Designing a minibinder against a RelE/ParE family toxin

The binder covers a surface that runs from a helical patch of tryptophan, histidine and leucine, across a loop bearing arginine, phenylalanine and proline, to a polar stretch near the C-terminus. This surface belongs to a type II toxin-antitoxin system RelE/ParE family toxin from Chitinophagaceae. All structures and effects on binding described here come from computation, not experiment.

Target sequence: MKVFSVLFTPEAKNDTLKARNWYERHNIGLARSFQECLDSKIESLKRNPLAASYLYKNLRSSKIKRFPYNIIYKVSGNQIQIIAIFHHSRNPREWKKRI

Starting binder, 92 residues: MSKVEKKVELAIKLLKKAVKKGRDSVFDIFLILNDVVSDMDYEEMKEFLRLFAKRVKESGFPPKVRKAIRTWIENNAKFRSPEFRKEIKRNM

Backbone model:
């Protein structure tokens, strides 16, 4: 059985914190729901990291359920590297600069 | 009717239904709207925000609900150009 580890880049960690803080300022239940949906997607990716559509170069994108955010990631060996947690209204050029 | 236009009308319908049932908290409103736009890309989000702001202005939501919707719109437009943000504010 192949086991995938997950690593967030510093930028992706910051993306997550910014999103959580933004929802928390409006309602703590939204922040909790965002984190739960993100965690659920991460676990899904660990089971099948290649299910998501190819996005750009060697990067893939997967939608976070019920929130207008995507996980931008790449797979190298047994590692899933999270490059961005990215709002749908944000210009994709910004995460492309991270690679 | 375009995909984005259909989603705007769906958002209005769902919000009106939620308000009628007393499900009008910030939590309820944001989750409805987040879910409606969860499959949109960068350009679709821009068009959604533009059309939705106009439709909300026309829809007669209670002040509390309208404030929550405006907050959601502003937060989802914050990554856009200053010109677009001004346009959105004029239409709210």
């Amino acid at each position: 059985m192949k086991v995938f580890s997950v690593l967030f880049t510093p930028e992706a960690k910051n993306d997550t914190l910014k999103a959580r803080n933004w929802y928390e300022r409006h309602n703590i239940g939204l922040a909790r729901s965002f984190q739960e949906c993100l965690d659920s997607k991460i676990e899904s990716l660990k089971r099948n990291p290649l299910a998501a559509s190819y996005l750009y170069k060697n990067l893939r994108s997967s939608k976070i359920k019920r929130f207008p955010y995507n996980i931008i990631y790449k797979v190298s060996g047994n590692q899933i590297q999270i490059i961005a947690i990215f709002h749908h209204s944000r210009n994709p050029r910004e995460w492309k600069k991270r690679i | 009717m375009s995909k984005v236009e259909k989603k705007v009308e769906l958002a209005i319908k769902l919000l009106k239904k939620a308000v009628k049932k007393g499900r009008d908290s910030v939590f309820d409103i944001f989750l409805i709207l987040n879910d409606v736009v969860s499959d949109m890309d960068y350009e679709e989000m821009k068009e959604f925000l533009r059309l939705f702001a106009k439709r909300v202005k026309e829809s007669g939501f209670p002040p509390k609900v309208r404030k929550a919707i405006r907050t959601w719109i502003e937060n989802n437009a914050k990554f856009r150009s200053p010109e677009f943000r001004k346009e959105i504010k004029r239409n709210m």

Each trial mutates the running best, initially the starting binder, and is compared with it. Mutations carry forward only where stated.

1. Binder Phe30, in helix 2, lies against target Trp22, His26 and Leu30, while binder Arg80, in helix 4, hydrogen-bonds to target Ser89. What follows from Phe30 to His and Arg80 to His?

Prediction: Predicted affinity falls sharply. No reliable bound structure emerges, so the new contacts are unknown. Histidine may be too polar to replace the phenyl ring, too short to replace arginine, or both.

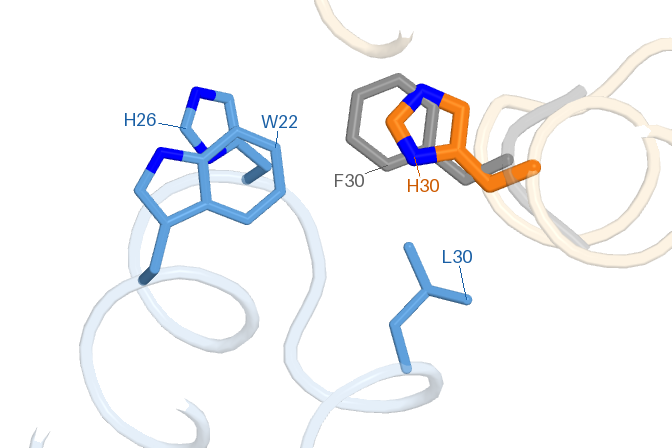
Phe30 to His beside target Trp22, His26 and Leu30, with the old side chain gray, the new one orange and target residues blue. Each close-up shows one of several predicted models, with close polar atoms joined by dashes; only those that persist from model to model count as bonds in the text.

2. In helix 4, binder Phe79 rests on target His87 and Arg90, next to binder Arg80 and its bonds to target Ser89. How do Phe79 to Asp and Arg80 to Asn fare?

Prediction: There is a large fall in predicted affinity, and the binder cannot be placed with confidence. Although aspartate could pair with arginine, that probably cannot make up for removing two large side chains.

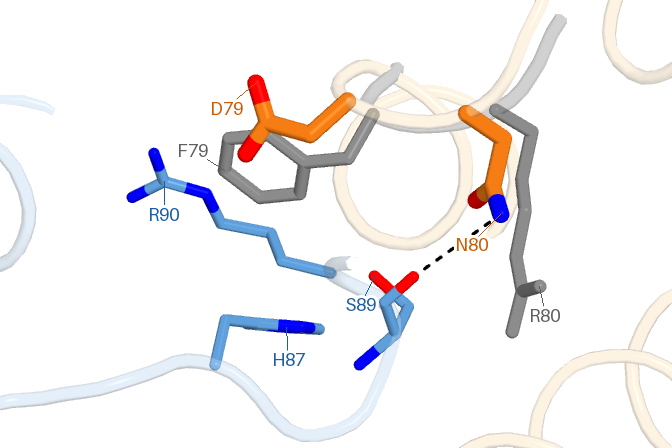
Phe79 to Asp and Arg80 to Asn, with target His87, Ser89 and Arg90.

3. In helix 2, binder Asn34 touches target Phe67 and Pro68, and binder Val37 meets the same proline. What do Asn34 to Ser and Val37 to Thr do?

Prediction: Predicted affinity falls. Ser34 only grazes target Arg66, and Thr37 has no lasting contact. Exchanging a valine methyl for a hydroxyl may suit the nonpolar proline ring poorly.

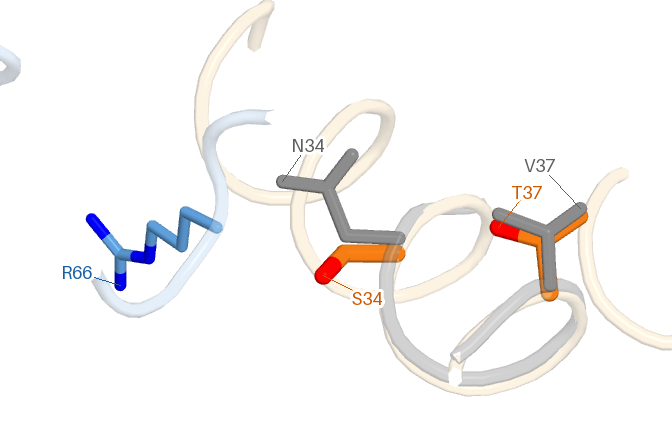
Asn34 to Ser and Val37 to Thr near target Arg66, with the old binder laid onto the new pose.

4. Binder Met40, in a loop, hydrogen-bonds through its backbone to target His88, and binder Phe79 contacts target His87 and Arg90. What about Met40 to Lys with Phe79 to Leu?

Prediction: Predicted affinity holds about level. Lys40 keeps the backbone bond, which needs no particular side chain. Leu79 touches target Trp22, His87, Ser89 and Arg90, suggesting that an aromatic ring is optional here.

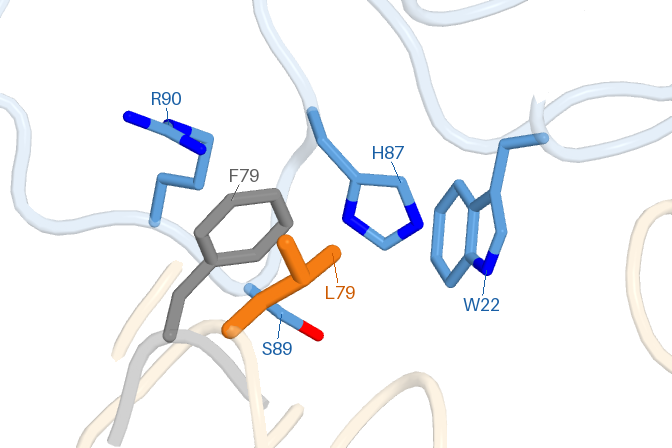
Phe79 to Leu, with target Trp22, His87, Ser89 and Arg90.

5. Binder Asn34 sits against target Phe67 and Pro68, and binder Phe79 against target His87 and Arg90. What comes of Asn34 to Val and Phe79 to Asn?

Prediction: Predicted affinity falls steeply, with no dependable model of the complex. Branched valine may fit badly against the target loop, or asparagine may offer too little nonpolar surface at 79.

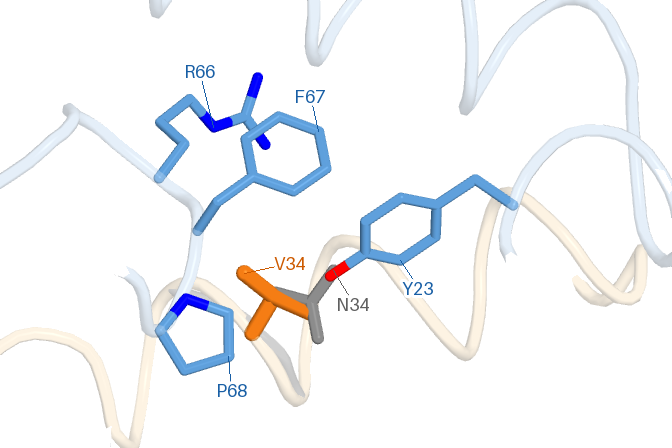
Asn34 to Val, laid onto the earlier design's pose, with target Tyr23, Arg66, Phe67 and Pro68.

6. Binder Phe27, in helix 2, covers target Asn27, Gly29 and Leu30. Binder Asn76, in helix 4, hydrogen-bonds to target His87 and, through its backbone, to target Ser89. How do Phe27 to Tyr and Asn76 to Ser compare?

Prediction: Predicted affinity rises greatly, and both mutations enter the running best. Tyr27 covers the same residues, Ser76 keeps only the backbone bond, and binder Tyr42 gains a hydrogen bond to target Asn91. The smaller serine may let this region settle more comfortably, though the two mutations are not separated.

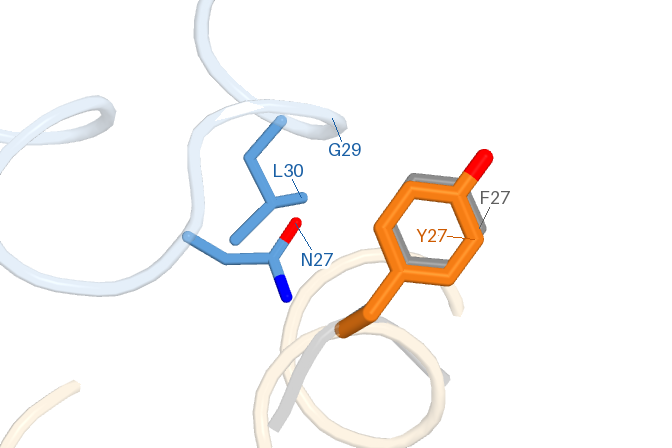
Phe27 to Tyr, with target Asn27, Gly29 and Leu30.

7. Binder Asn34 meets target Phe67 and Pro68, while the binder's loop residue Asp39 touches target Lys63. What happens with Asn34 to Ser and Asp39 to Pro?

Prediction: Little changes in predicted affinity. Ser34 retains target Phe67, and Pro39 brushes target Lys63 and His88. New contacts between binder Asp35 and target Arg66 may offset the loss of binder Arg80's hydrogen bonds.

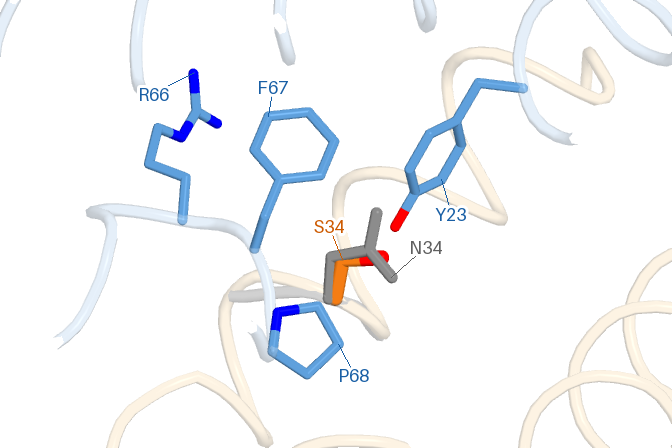
Asn34 to Ser, with target Tyr23, Arg66, Phe67 and Pro68.

8. Binder Tyr42, in helix 3, lies along target Ser89 through Pro92 and bonds to Asn91 there. Binder Arg80 bonds to target Ser89. What results from Tyr42 to Gln and Arg80 to Ser?

Prediction: Predicted affinity falls a long way. Gln42 contacts only target Ser89, bonding to its backbone, and Ser80 scarcely reaches that residue. Losing the ring's broad coverage is a likely contributor.

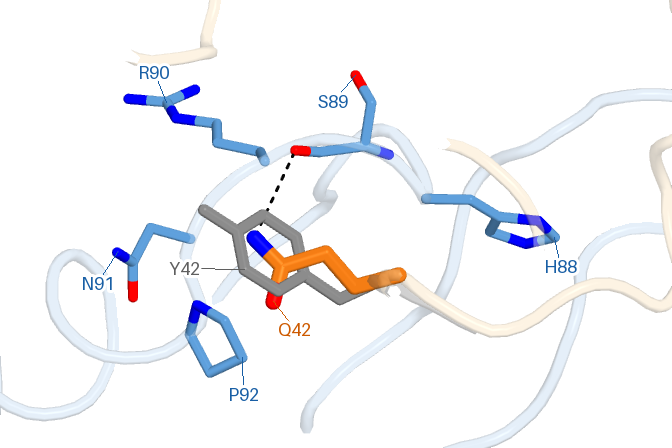
Tyr42 to Gln, with target His88 through Pro92.

9. Binder Tyr27 covers target Asn27, Gly29 and Leu30, and binder Phe79 now touches target His87, Ser89 and Arg90. Where do Tyr27 to Phe and Phe79 to Leu lead?

Prediction: Predicted affinity stays about the same. Phe27 covers the same patch, and Leu79 keeps target His87 and Arg90. The ring at 27 seems to matter more than its hydroxyl.

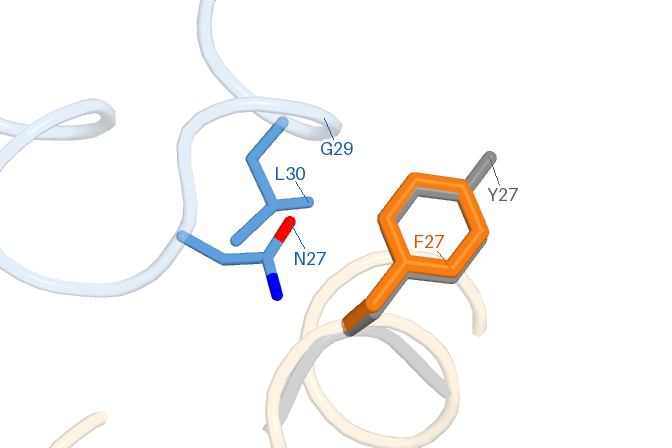
Tyr27 to Phe, with target Asn27, Gly29 and Leu30.

10. Binder Asp35, in helix 2, only skims target Arg66. What if Asp35 to Asn accompanies Tyr27 to Phe, over target Asn27, Gly29 and Leu30?

Prediction: Predicted affinity is essentially unchanged, as are the contacts. Aspartate may sit too far from the arginine for its charge to count. Since Phe27 is again tolerated, Ser76 looks the likelier source of the gain in trial 6.

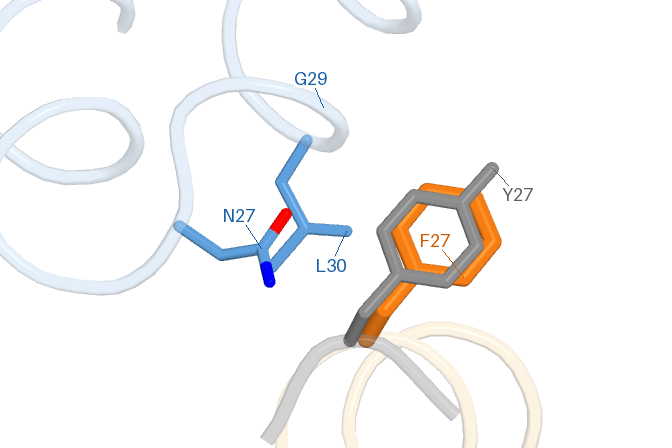
Tyr27 to Phe beside target Asn27, Gly29 and Leu30.

11. Binder Asn34 adjoins target Phe67 and Pro68, and binder Lys78, in helix 4, grazes target Trp22. What is the effect of Asn34 to Leu and Lys78 to Gln?

Prediction: Predicted affinity falls heavily, and no trustworthy bound arrangement is found. Given how little Lys78 touches, crowding by leucine at 34 is the more plausible cause.

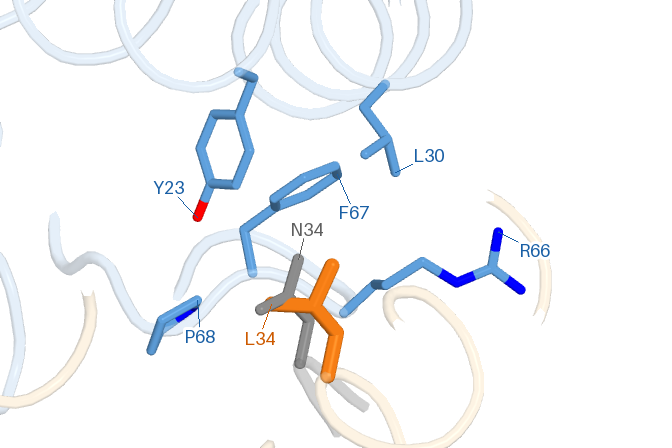
Asn34 to Leu, laid onto the earlier design's pose, with target Tyr23, Leu30, Arg66, Phe67 and Pro68.

12. Binder Phe30 contacts target Trp22, His26 and Leu30, and binder Phe79 contacts target His87, Ser89 and Arg90. How do Phe30 to Leu and Phe79 to Ile fare?

Prediction: The fall in predicted affinity is large. Leu30 no longer reaches target Trp22, and binder Arg80 loses its hydrogen bonds, while Ile79 keeps the old partners. Lost aromatic packing at 30 may be responsible, although isoleucine could also strain helix 4.

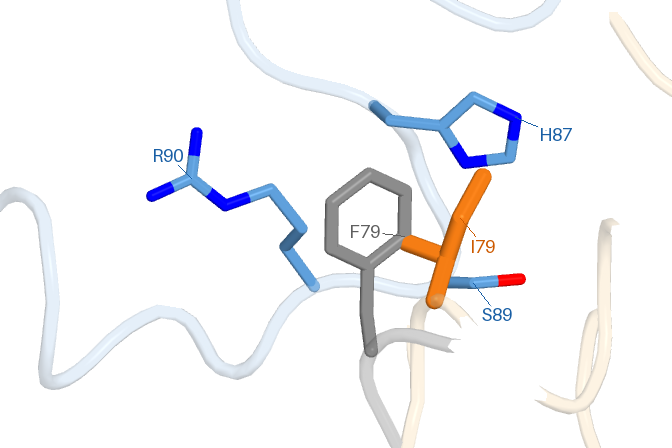
Phe79 to Ile, with target His87, Ser89 and Arg90.

13. Binder Val37 rests on target Pro68 and bonds through its backbone to target His88, while binder Asp39 touches target Lys63. What do Val37 to Leu and Asp39 to Ser bring?

Prediction: Predicted affinity falls. Leu37 keeps the backbone bond but loses the proline, and Ser39 hardly meets the lysine. Together with trial 3, this suggests that valine's compact, nonpolar shape suits the proline.

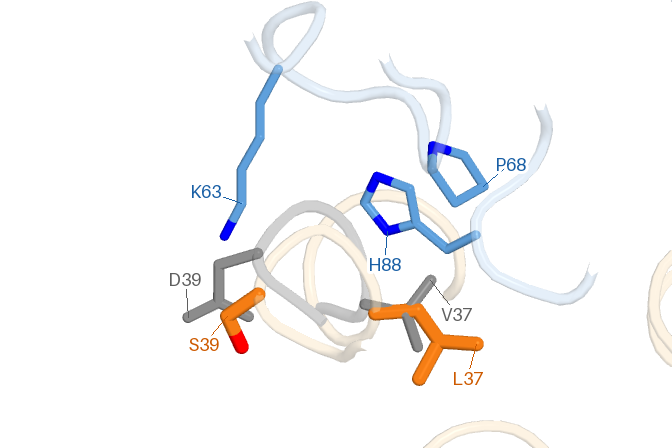
Val37 to Leu and Asp39 to Ser, with target Lys63, Pro68 and His88.

14. Binder Tyr42 spans target Ser89 through Pro92, and binder Thr71, in helix 4, touches target Trp22. What follows from Tyr42 to Gln and Thr71 to Ser?

Prediction: A fall in predicted affinity results. Gln42 makes a backbone bond with target His88 but loses target Arg90 and Asn91, and Ser71 only brushes target Trp22 and His26. Binder Val37 also loses its contacts. New hydrogen bonds from helix 2 apparently cannot repay the lost packing.

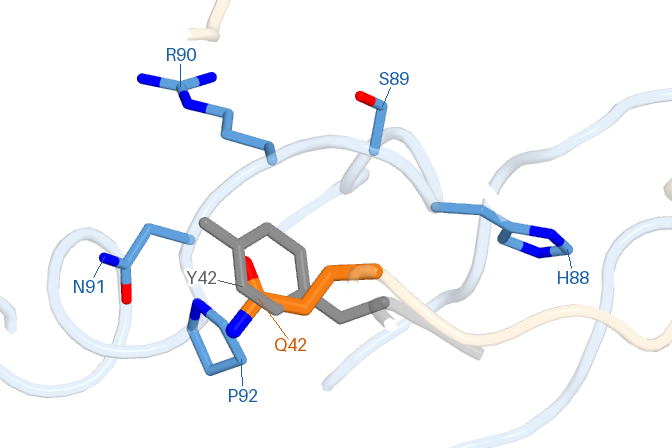
Tyr42 to Gln beside target His88 through Pro92.

15. Binder Tyr42 lies along that same stretch, bonding to target Asn91, and binder Lys78 skims target Trp22. What about Tyr42 to Ile with Lys78 to Ala?

Prediction: Predicted affinity falls sharply. Ile42 loses target Pro92 and the bond to target Asn91, and Ala78 makes no stable contact. Nonpolar bulk alone seems a poor substitute for tyrosine's reach and hydroxyl.

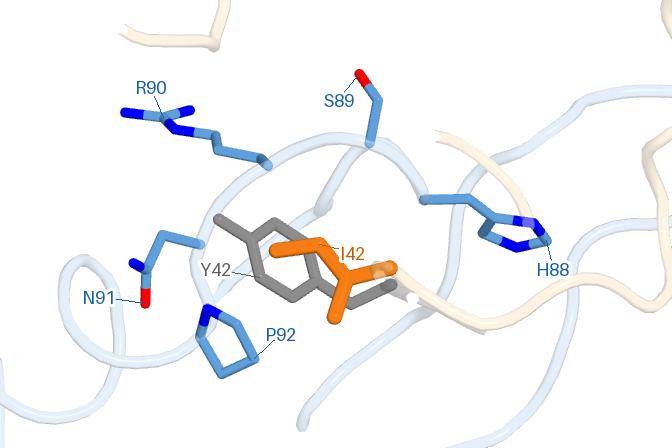
Tyr42 to Ile, with target His88 through Pro92.

16. Binder Asn34 touches target Phe67 and Pro68, and binder Phe79 touches target His87, Ser89 and Arg90. What happens with Asn34 to Ala and Phe79 to Leu?

Prediction: Predicted affinity hardly moves. Ala34 keeps target Phe67, and Leu79 keeps target His87 and Arg90. Set beside the valine and leucine variants, this suggests that size matters more than polarity at 34.

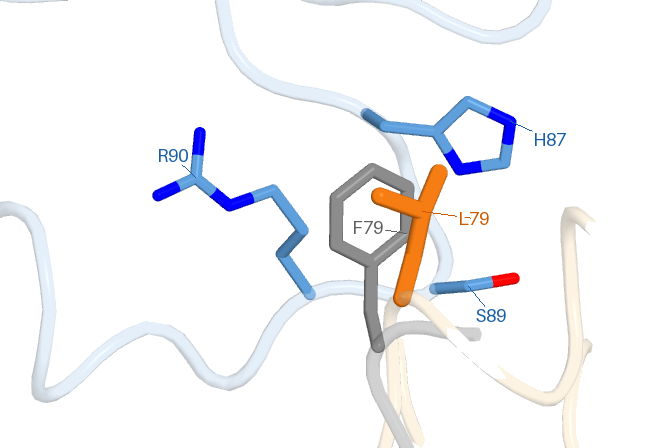
Phe79 to Leu, with target His87, Ser89 and Arg90.

17. Binder Phe30 sits on target Trp22, His26 and Leu30, and binder Tyr42 on target Ser89 through Pro92. What comes of Phe30 to Arg and Tyr42 to Asn?

Prediction: Predicted affinity falls far, and the binder's placement is uncertain. Putting charged and polar groups in place of these rings probably removes packing at both ends of the interface.

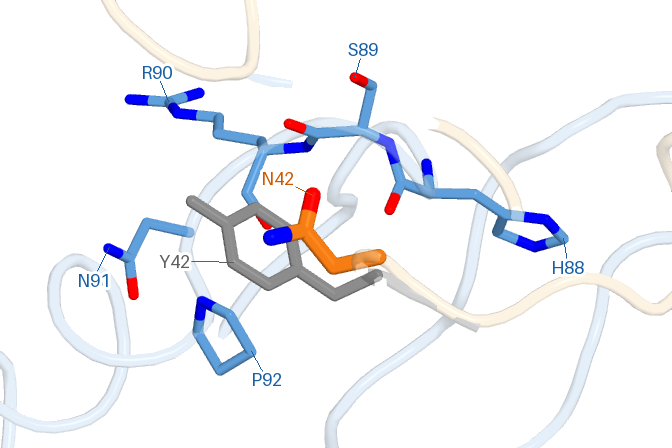
Tyr42 to Asn, laid onto the earlier design's pose, with target His88 through Pro92.

18. Binder Asn75, in helix 4, touches and hydrogen-bonds to target Trp22, and binder Phe79 meets target His87, Ser89 and Arg90. How do Asn75 to Tyr and Phe79 to Leu compare?

Prediction: Predicted affinity rises, and both mutations join the running best. Tyr75 lies against the tryptophan without the hydrogen bond, Leu79 retains target His87 and Arg90, and binder Arg80 loses its bonds to target Ser89. Earlier Leu79 variants are neutral, so aromatic packing by Tyr75 plausibly helps, though it is never tested alone.

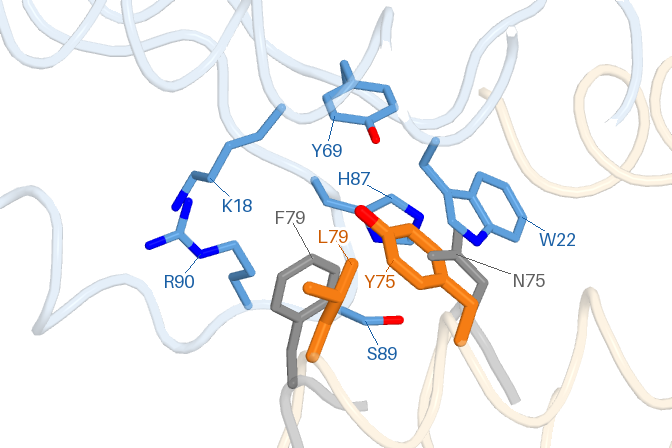
Asn75 to Tyr and Phe79 to Leu, with target Lys18, Trp22, Tyr69, His87, Ser89 and Arg90.

19. In helix 2, binder Leu31 now only grazes target Leu30 and Arg66, and binder Asp35 scarcely reaches that arginine. What do Leu31 to Met and Asp35 to Glu do?

Prediction: Predicted affinity rises, and both are carried forward. Met31 nestles against target Leu30, Arg66 and Phe67, Glu35 forms a salt bridge with target Arg66, and binder Tyr27 gains a hydrogen bond to target Ser33. Both longer, flexible side chains appear to close gaps, but their separate contributions are unknown.

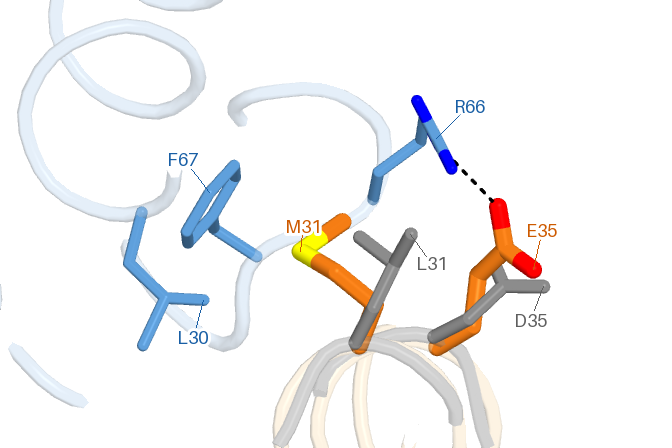
Leu31 to Met and Asp35 to Glu, with target Leu30, Arg66 and Phe67.

The overall best is the design from trial 19, with predicted affinity far above that of the start. It carries Phe27 to Tyr, Leu31 to Met, Asp35 to Glu, Asn75 to Tyr, Asn76 to Ser and Phe79 to Leu.

Final sequence: MSKVEKKVELAIKLLKKAVKKGRDSVYDIFMILNEVVSDMDYEEMKEFLRLFAKRVKESGFPPKVRKAIRTWIEYSAKLRSPEFRKEIKRNM

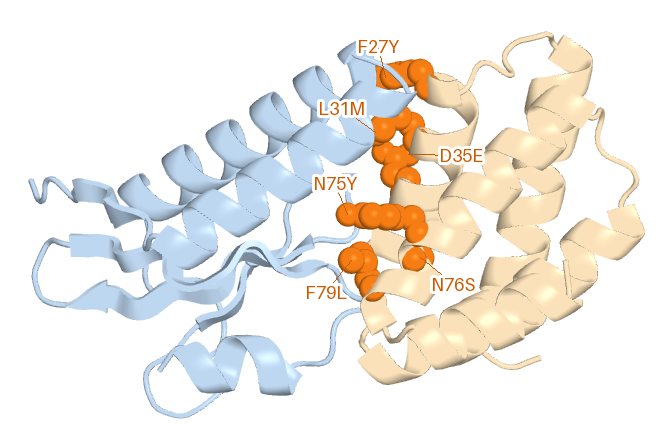
The whole final complex, with the target pale blue, the binder pale orange and side chains that differ from the start as orange spheres.

Because every trial pairs mutations, the preferences at single positions are inferences. Over the target's helical patch, the predictions favor aromatic binder residues: Phe30 on target Trp22, Tyr23, His26 and Leu30, Tyr75 against the same tryptophan, and tyrosine or phenylalanine at 27. Along target Arg66 through Pro68, they favor a binder with flexible, nonpolar Met31, an acid long enough to reach the arginine at 35, asparagine or something smaller at 34, and valine at 37. Against target His87 through Pro92, they favor binder Tyr42, a small serine at 76, and leucine or phenylalanine at 79, supported by backbone hydrogen bonds from binder positions 37, 40 and 76.

The predictions disfavor replacing binder Phe30 or Tyr42, putting valine or leucine at 34, and placing a short polar residue at 79. Replacing binder Arg80 also warrants caution: its hydrogen bonds seem dispensable, yet every variant lacking it shows a large fall in predicted affinity.